The target was a DUF2218 domain-containing protein from Micromonosporaceae.

Target sequence: MPTTTATVRTDRPERYIKQLVSHMGRKIPAELATDGTGTLRFPTGGRVTLTPTDGALILLADATDAAGLAAAEDVVARHLIRFAAHEQLTVTWRPVGVDADAEDPR

Starting nanobody, numbered sequentially along the chain: QVQLVETGGGLVQAGGSLRLSCATSGFFSPINLYGWYRQAPGKERELVASILLSGTSSYADSVKGRFTISRDNAKNTISLEMNSLKPDDTAVYYCNIYNLLRQRQSNWGQGTQVTVSS

A model of the two together, with the target as the first chain:
């Protein structure tokens, strides 16, 4: 199961989650939990979980295959960038896996 | 620093079941992805199952429908229930915490050996 994450620095994580869930909910299953967490389920087999934190929006994407993962990543990133055109958000996806690249610098 | 201790491994026949447990020293957090990994000899460590604080879980294709990850907030434990075990599931199993904000894994514990005989 390919899984990636992106940490989007913003002072408005809850706003963007609500906006994205509301917008996508017209087309795909989308949920907003009482703790502010959002979940999007893509018909191509991808799922994106959106978690608000102080100063950041955390995205976690997983999918049945690499193509579904890439599709979900692209849709979410494009929408966030568009919604935050005035804020110049950056969305960079990084893998979460057993071969983590967290090599400890000496 | 999170202290991770894996338990519950052992020897089991194919088709059998085991439950692994991982005690953490901290409360569950929305910035963490809690996961079970496994490593067979000569192979890379792979993510087998993961769970968020929300309860949202994800599984490797090789274990879907057979393994279930869960968490117990009161005990600060993460469990992996493994059913319909196959010889290919033989590995050392590790729990680990991936900090989604810092994008870093916690230190690895010693793990717990699971051996599935044919």
């Amino acid at each position: 199961m390919p899984t990636t994450t992106a940490t989007v620095r913003t002072d408005r994580p809850e706003r963007y989650i609500k906006q994205l869930v509301s917008h996508m909910g017209r087309k795909i299953p989308a949920e907003l939990a009482t703790d502010g967490t959002g979940t999007l389920r893509f018909p191509t087999g991808g799922r994106v979980t959106l978690t608000p934190t102080d100063g950041a929006l955390i995205l976690l994407a997983d999918a049945t295959d690499a193509a579904g993962l890439a599709a979900a990543e692209d849709v979410v990133a494009r929408h966030l960038i568009r919604f935050a055109a005035h804020e110049q958000l950056t969305v960079t996806w990084r893998p979460v896996g057993v071969d983590a690249d967290a090599e400890d610098p000496r | 620093q999170v202290q991770l201790v894996e338990t519950g491994g052992g020897l089991v026949q194919a088709g059998g079941s085991l439950r692994l447990s991982c005690a953490t020293s901290g409360f569950f957090s929305p910035i963490n992805l809690y996961g079970w990994y496994r490593q067979a000899p000569g192979k890379e460590r792979e993510l087998v199952a993961s769970i968020l604080l929300s309860g949202t879980s994800s599984y490797a294709d090789s274990v879907k429908g057979r393994f279930t990850i869960s968490r117990d907030n009161a005990k600060n434990t993460i469990s992996l229930e493994m059913n319909s075990l196959k010889p290919d599931d033989t590995a050392v199993y590790y729990c680990n915490i991936y900090n989604l904000l810092r994008q870093r894994q916690s230190n690895w514990g010693q793990g717990t050996q699971v051996t599935v005989s044919s």

Every structure and every effect on binding reported here came from computation, not experiment.

Trial 1 combined L53F and T56I, which were predicted to enhance affinity. Neither leucine nor phenylalanine at CDR2 position 53 made a lasting target contact. At 56, threonine had grazed the target's R47 and T49, while isoleucine also brushed T37 and T39. Binder I31 lost contact with target I58. Such light contacts did not explain the gain. Both changes entered the parent sequence, the best design so far.

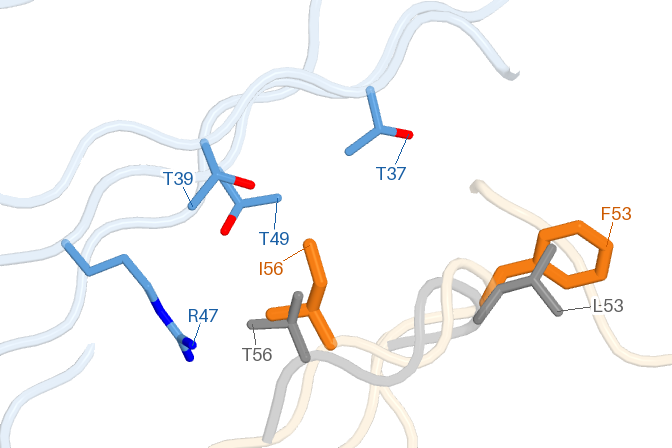
T56I and L53F near target T37, T39, R47 and T49, with old side chains gray, new ones orange and target residues blue. Only one of the repeated predictions is pictured each time, with dashes for its possible hydrogen bonds; some don't hold up in repeat predictions, and the text doesn't count them.

Trial 2, S54N with S58R, scored about level with the parent sequence in predicted binding. N54 turned faint contacts with target D35 and T37 into hydrogen bonds. R58 pressed against target M1, R47 and D62, which serine had only skimmed, and formed a salt bridge with D62. Its positive charge also lay near R47, perhaps cancelling the benefit. Neither change was kept.

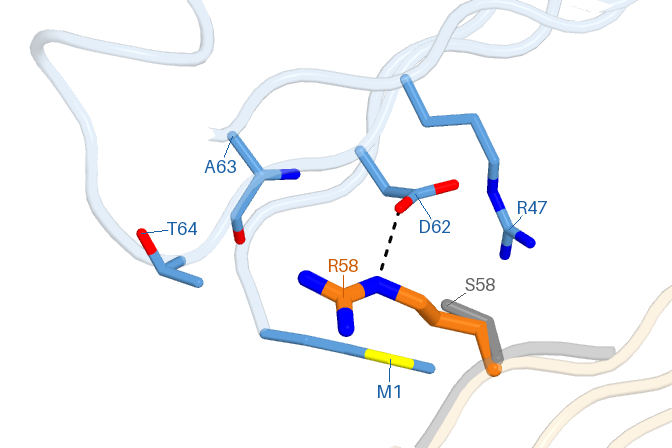
S58R with target M1, R47, D62, A63 and T64.

In trial 3, introducing S57L and Y98Q loosened predicted binding. Position 57 kept its backbone hydrogen bond to target R47. In CDR3, Y98 had rested against target T5 and V96; glutamine retained V96 and bonded to the G97 backbone but left T5. Binder Q103 lost its hold on target T5 and R94, and new backbone bonds from binder L100 and R102 to R94 apparently did not compensate. The pair was dropped.

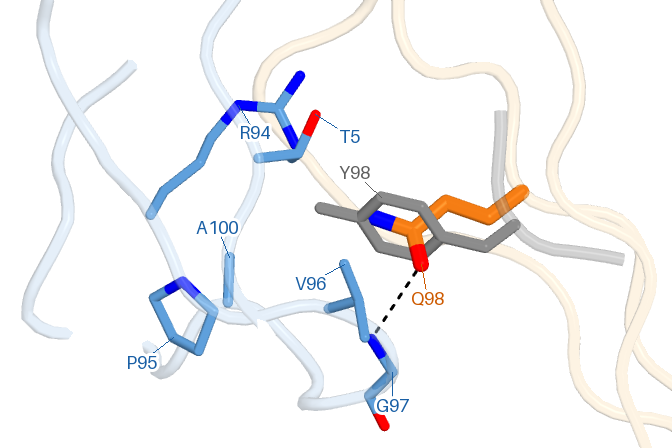
Y98Q with target T5, R94, P95, V96, G97 and A100.

Relative to the parent sequence, L33S with L52M in trial 4 seemed to disfavor complex formation in the model. Both leucines had leaned on target L60. Serine in CDR1 only grazed target V96, while M52 kept L60 but lost T49. The binder shifted, gaining bonds to the target's G97 and V98 backbone and losing the one from its S57 to R47. Thinner hydrophobic cover over L60 may have contributed.

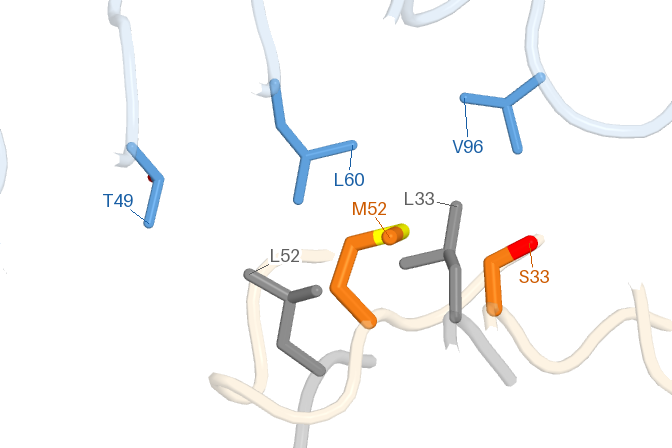
L52M and L33S with target T49, L60 and V96.

Trial 5 paired Y98H with L100I and was computed to reduce affinity sharply. In the parent sequence, Y98 lay against target T5 and V96, while L100 met T5 and I58 and made a backbone hydrogen bond to T7. The variant could not be placed reliably, so its contacts were unknown. A smaller, more polar ring or branching nearer the backbone could each have disturbed the fit.

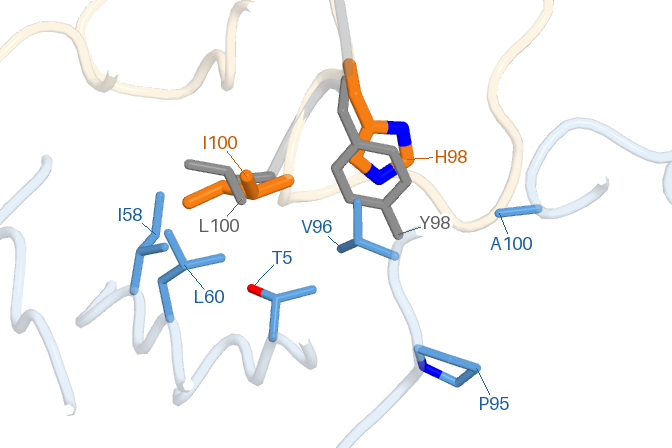
L100I and Y98H laid onto the earlier design's pose, with target T5, I58, L60, P95, V96 and A100.

Trial 6, Q105L alone, was a predicted improvement on the parent sequence. Glutamine had hydrogen-bonded to the backbone of target G97, whereas leucine settled against G97 and D99. Binder Y98 also traded its contact with target T5 for G97. Covering this target loop with a nonpolar side chain seemed worth more than a hydrogen bond that water could also supply. Q105L was carried forward.

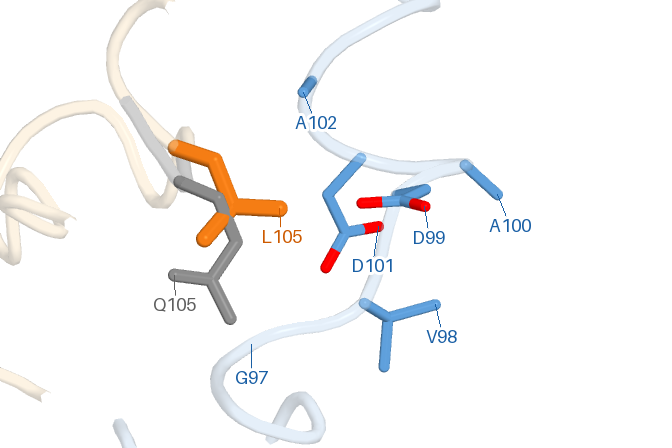
Q105L with target G97, V98, D99, A100, D101 and A102.

Built into the parent sequence in trial 7, I56V and S58R weakened modelled binding. The shorter valine still skimmed target R47 and T49 but no longer reached T39. S58 now touched target M1 and hydrogen-bonded to R47 and D62; arginine exchanged those bonds for a D62 salt bridge and a like charge beside R47. As in trial 2, the salt bridge came with no net gain.

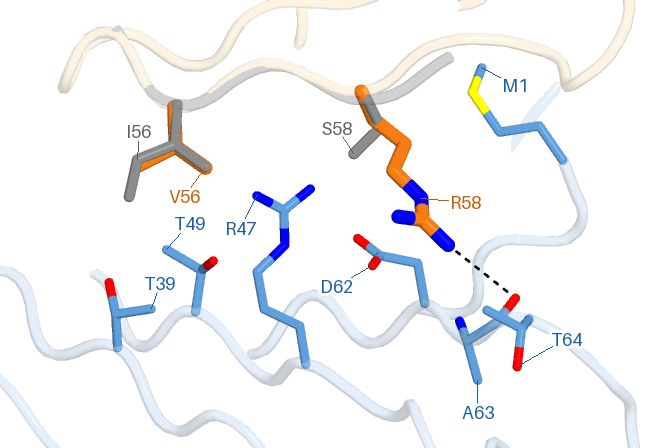
S58R and I56V with target M1, T39, R47, T49, D62, A63 and T64.

In trial 8, S58E with L100A was predicted to disfavor the complex strongly, and no trustworthy binding arrangement emerged. Glutamate might have been repelled by target D62, which serine had bonded. Alanine lacked the reach that let leucine cover target T5 and I58. Either could have been responsible, although this failure shared the loss of L100 with trial 5.

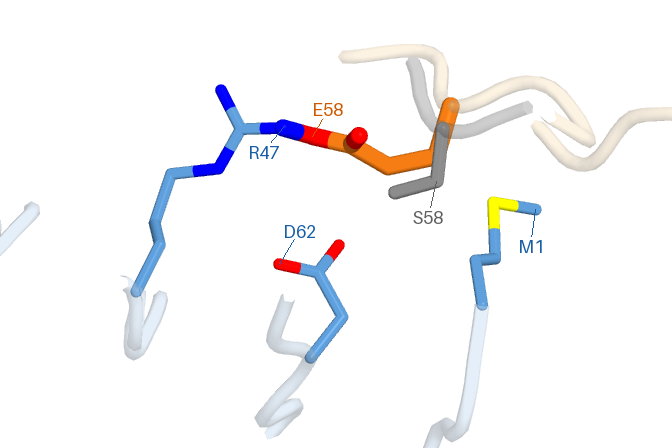
S58E with target M1, R47 and D62.

Trial 9 tested L33F, which came out as affinity-reducing in the prediction. Phenylalanine touched target L60 and V96 just as leucine had, but binder S58 lost its hydrogen bonds to target R47 and D62. The bulkier ring may have nudged CDR2 out of position without finding another partner.

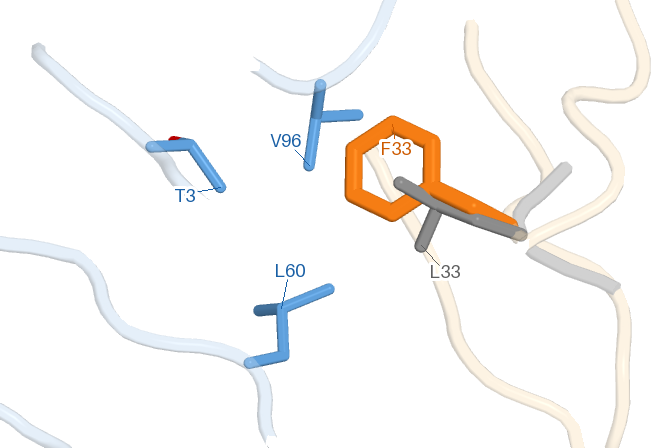
L33F with target T3, L60 and V96.

Trial 10, L33Y with Y98F, was a large computed regression from the parent sequence. Y33 added target T3 to the L60 and V96 contacts. F98, lacking the tyrosine hydroxyl, kept target V96 but lost G97. The drop exceeded that of L33F, though the extra hydroxyl at 33 and the missing one at 98 could not be judged separately.

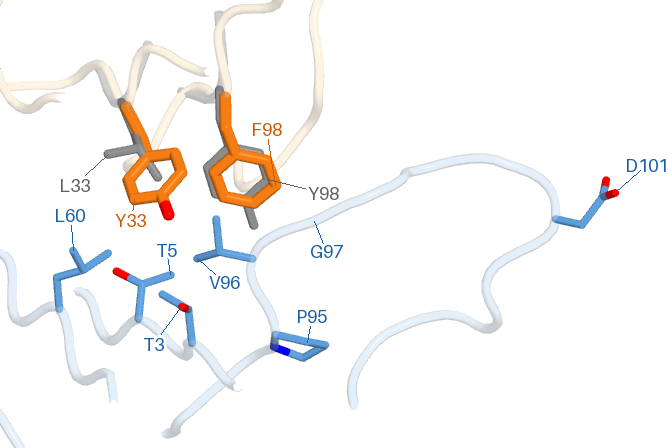
Y98F and L33Y with target T3, T5, L60, P95, V96, G97 and D101.

In trial 11, Y98L on its own loosened predicted binding. Leucine held target V96 but not G97. Binder L105 also came away from target G97 and D99, and binder Q103 from T5. This suggested that the full tyrosine side chain helped seat the surrounding CDR3, consistent with the losses accompanying glutamine, histidine and phenylalanine there.

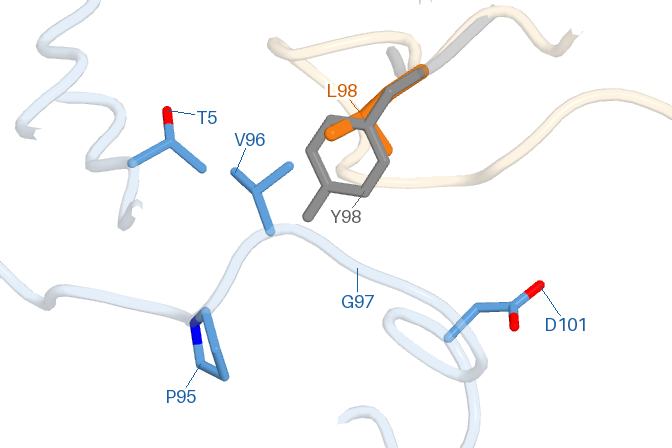
Y98L with target T5, P95, V96, G97 and D101.

Compared with the parent sequence, S54L and L105T in trial 12 appeared far less favorable to the modelled complex. L54 added target D35 to serine's T37 contact, placing a nonpolar group beside a carboxylate. T105 stayed against target G97 and hydrogen-bonded to D99. Binder R104 gained contact with D99, while S58 lost its bond to target R47. Shielding D35 from water or shrinking the nonpolar surface at 105 may have outweighed the new bonds.

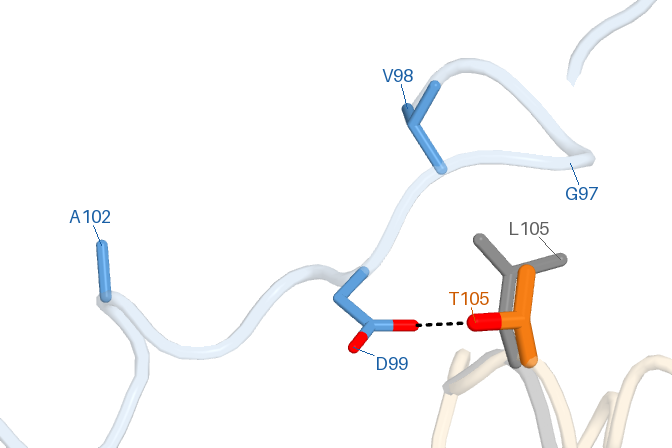
L105T with target G97, V98, D99 and A102.

Trial 13 made L52F and S54N, with a predicted fall in affinity. F52 reached target T51 as well as T49 and L60, but N54 only brushed T37 and T49, without the bonds seen in trial 2. Binder I31 left target T53, while binder D61 bonded to the M1 backbone and R104 formed a salt bridge with target D99. The contacts gave no clear reason for the loss.

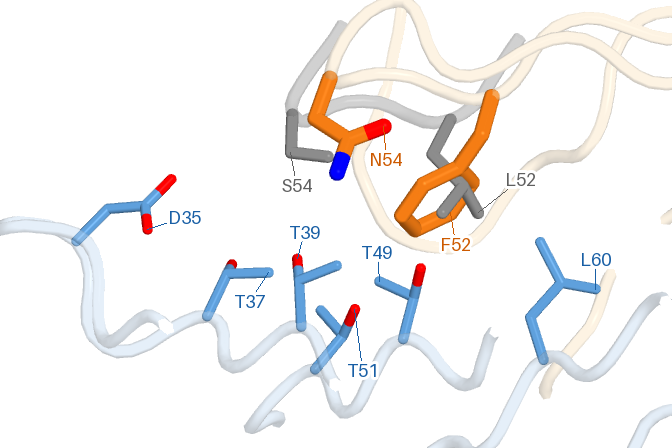
L52F and S54N with target D35, T37, T39, T49, T51 and L60.

Trial 14, I56H with R104N, fell far behind the parent sequence in computed binding. Of isoleucine's light contacts with target T39, R47 and T49, histidine retained only T49. R104 had skimmed target D101 and A102, asparagine skimmed D99 instead, and binder Q103 lost target T5. Removing a positive charge near this acidic stretch may have cost more than the faint contacts implied.

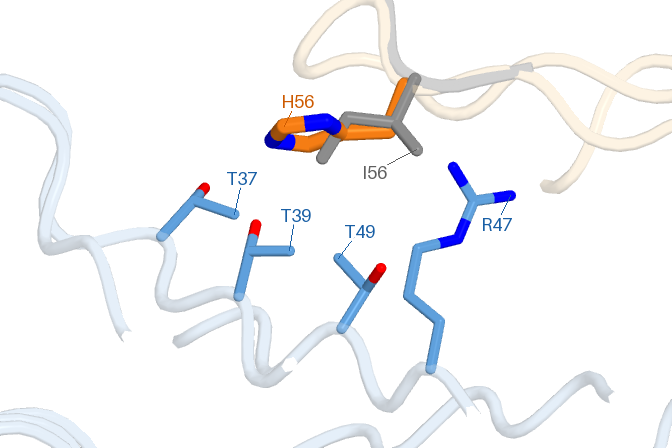
I56H with target T37, T39, R47 and T49.

Engineered into the parent sequence in trial 15, Y59D and L105W weakened predicted binding. Position 59 only grazed target M1 with either residue. Tryptophan left target G97 and D99 for D101, binder Y98 also lost G97, and binder S58 lost its bond to target D62. The indole was perhaps too large for leucine's place on the loop.

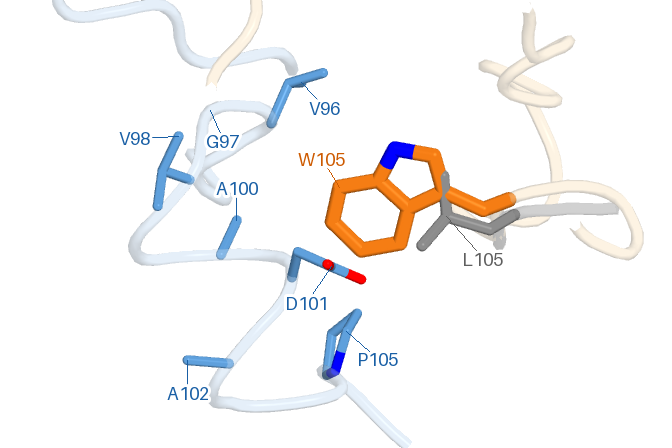
L105W with target V96, G97, V98, A100, D101, A102 and P105.

In trial 16, I56H with R104A seemed to disfavor the computed complex. This time histidine rested against target T39 and hydrogen-bonded to it, and binder D61 bonded to the target's M1 backbone. Alanine, like asparagine, traded light contacts with target D101 and A102 for D99. The loss was smaller than in trial 14, but both variants lacked I56 and R104, leaving the cause unresolved.

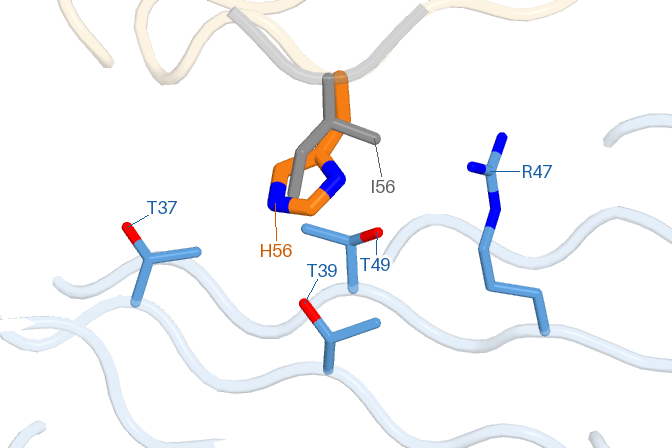
I56H with target T37, T39, R47 and T49.

Trial 17, S58N with L105P, was predicted to be roughly affinity-neutral. Asparagine kept the contact with target M1 and the bond to D62, but not the bond to R47. Proline lay against target D99 and A100 instead of G97 and D99, and binder Y37 gained target V98. A compact nonpolar ring seemed tolerable at 105, but the parent sequence stayed unchanged.

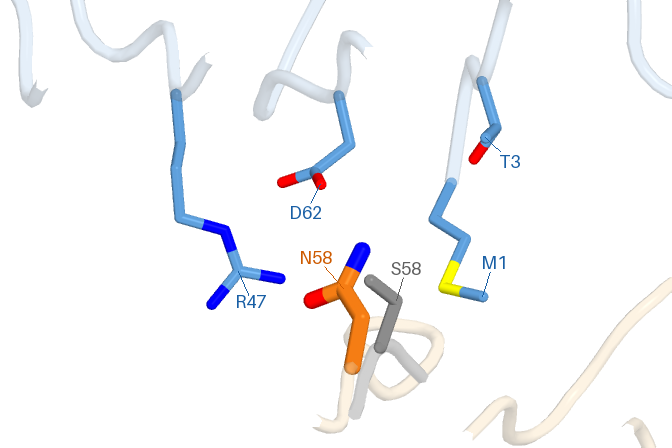
S58N with target M1, T3, R47 and D62.

Trial 18, S57D with Q103L, improved on the parent sequence in predicted binding. D57 preserved the backbone bond to target R47, and its negative charge may have suited that arginine, though no salt bridge appeared. Q103 had touched target T5 and R94 and hydrogen-bonded to R94. Leucine lay against R94 and A100 and made a backbone-to-backbone bond with A100. Binder L101 gained target T7, while S58 lost its R47 bond. Closer CDR3 packing was a plausible contributor, but neither change was isolated. Both were kept.

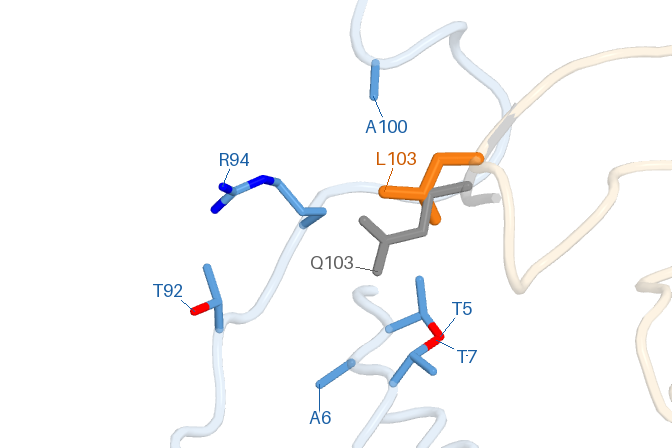
Q103L with target T5, A6, T7, T92, R94 and A100.

The best design overall carried L53F, T56I, S57D, Q103L and Q105L. Its predicted binding was far better than the start's, and its interface was modelled with confidence.

Final sequence: QVQLVETGGGLVQAGGSLRLSCATSGFFSPINLYGWYRQAPGKERELVASILFSGIDSYADSVKGRFTISRDNAKNTISLEMNSLKPDDTAVYYCNIYNLLRLRLSNWGQGTQVTVSS

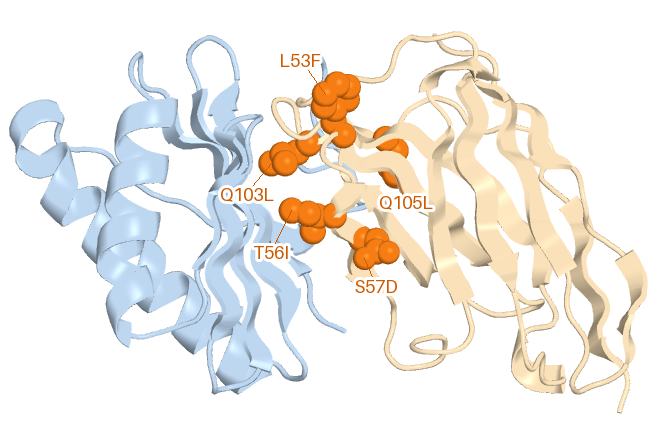
The whole final complex, with the target pale blue, the binder pale orange and side chains differing from the start as orange spheres.

The predictions favored a binder that covered the target's strands with moderately sized aliphatic side chains: I31 on target T53 and I58, L52 on T49 and L60, L100 on T5 and I58, and L101 on T7 and I58. Along target R94 to A100, they favored tyrosine at binder 98 and leucine at 103 and 105, supported by framework Y37. Backbone hydrogen bonds to target T7, R47, V98, D99 and A100 accompanied this packing. Binder 58 suited a small, neutral hydrogen-bonding residue facing target D62.

The clearest things to avoid, from changes made singly, were phenylalanine at binder 33 and leucine at 98. Paired changes also argued against other replacements of L33 and Y98, any tested replacement of L52, I56, L100 or R104, leucine at 54, and threonine or tryptophan at 105. Charged side chains at 58, between target R47 and D62, brought no predicted gain, and added side-chain hydrogen bonds or salt bridges did not reliably improve predicted binding.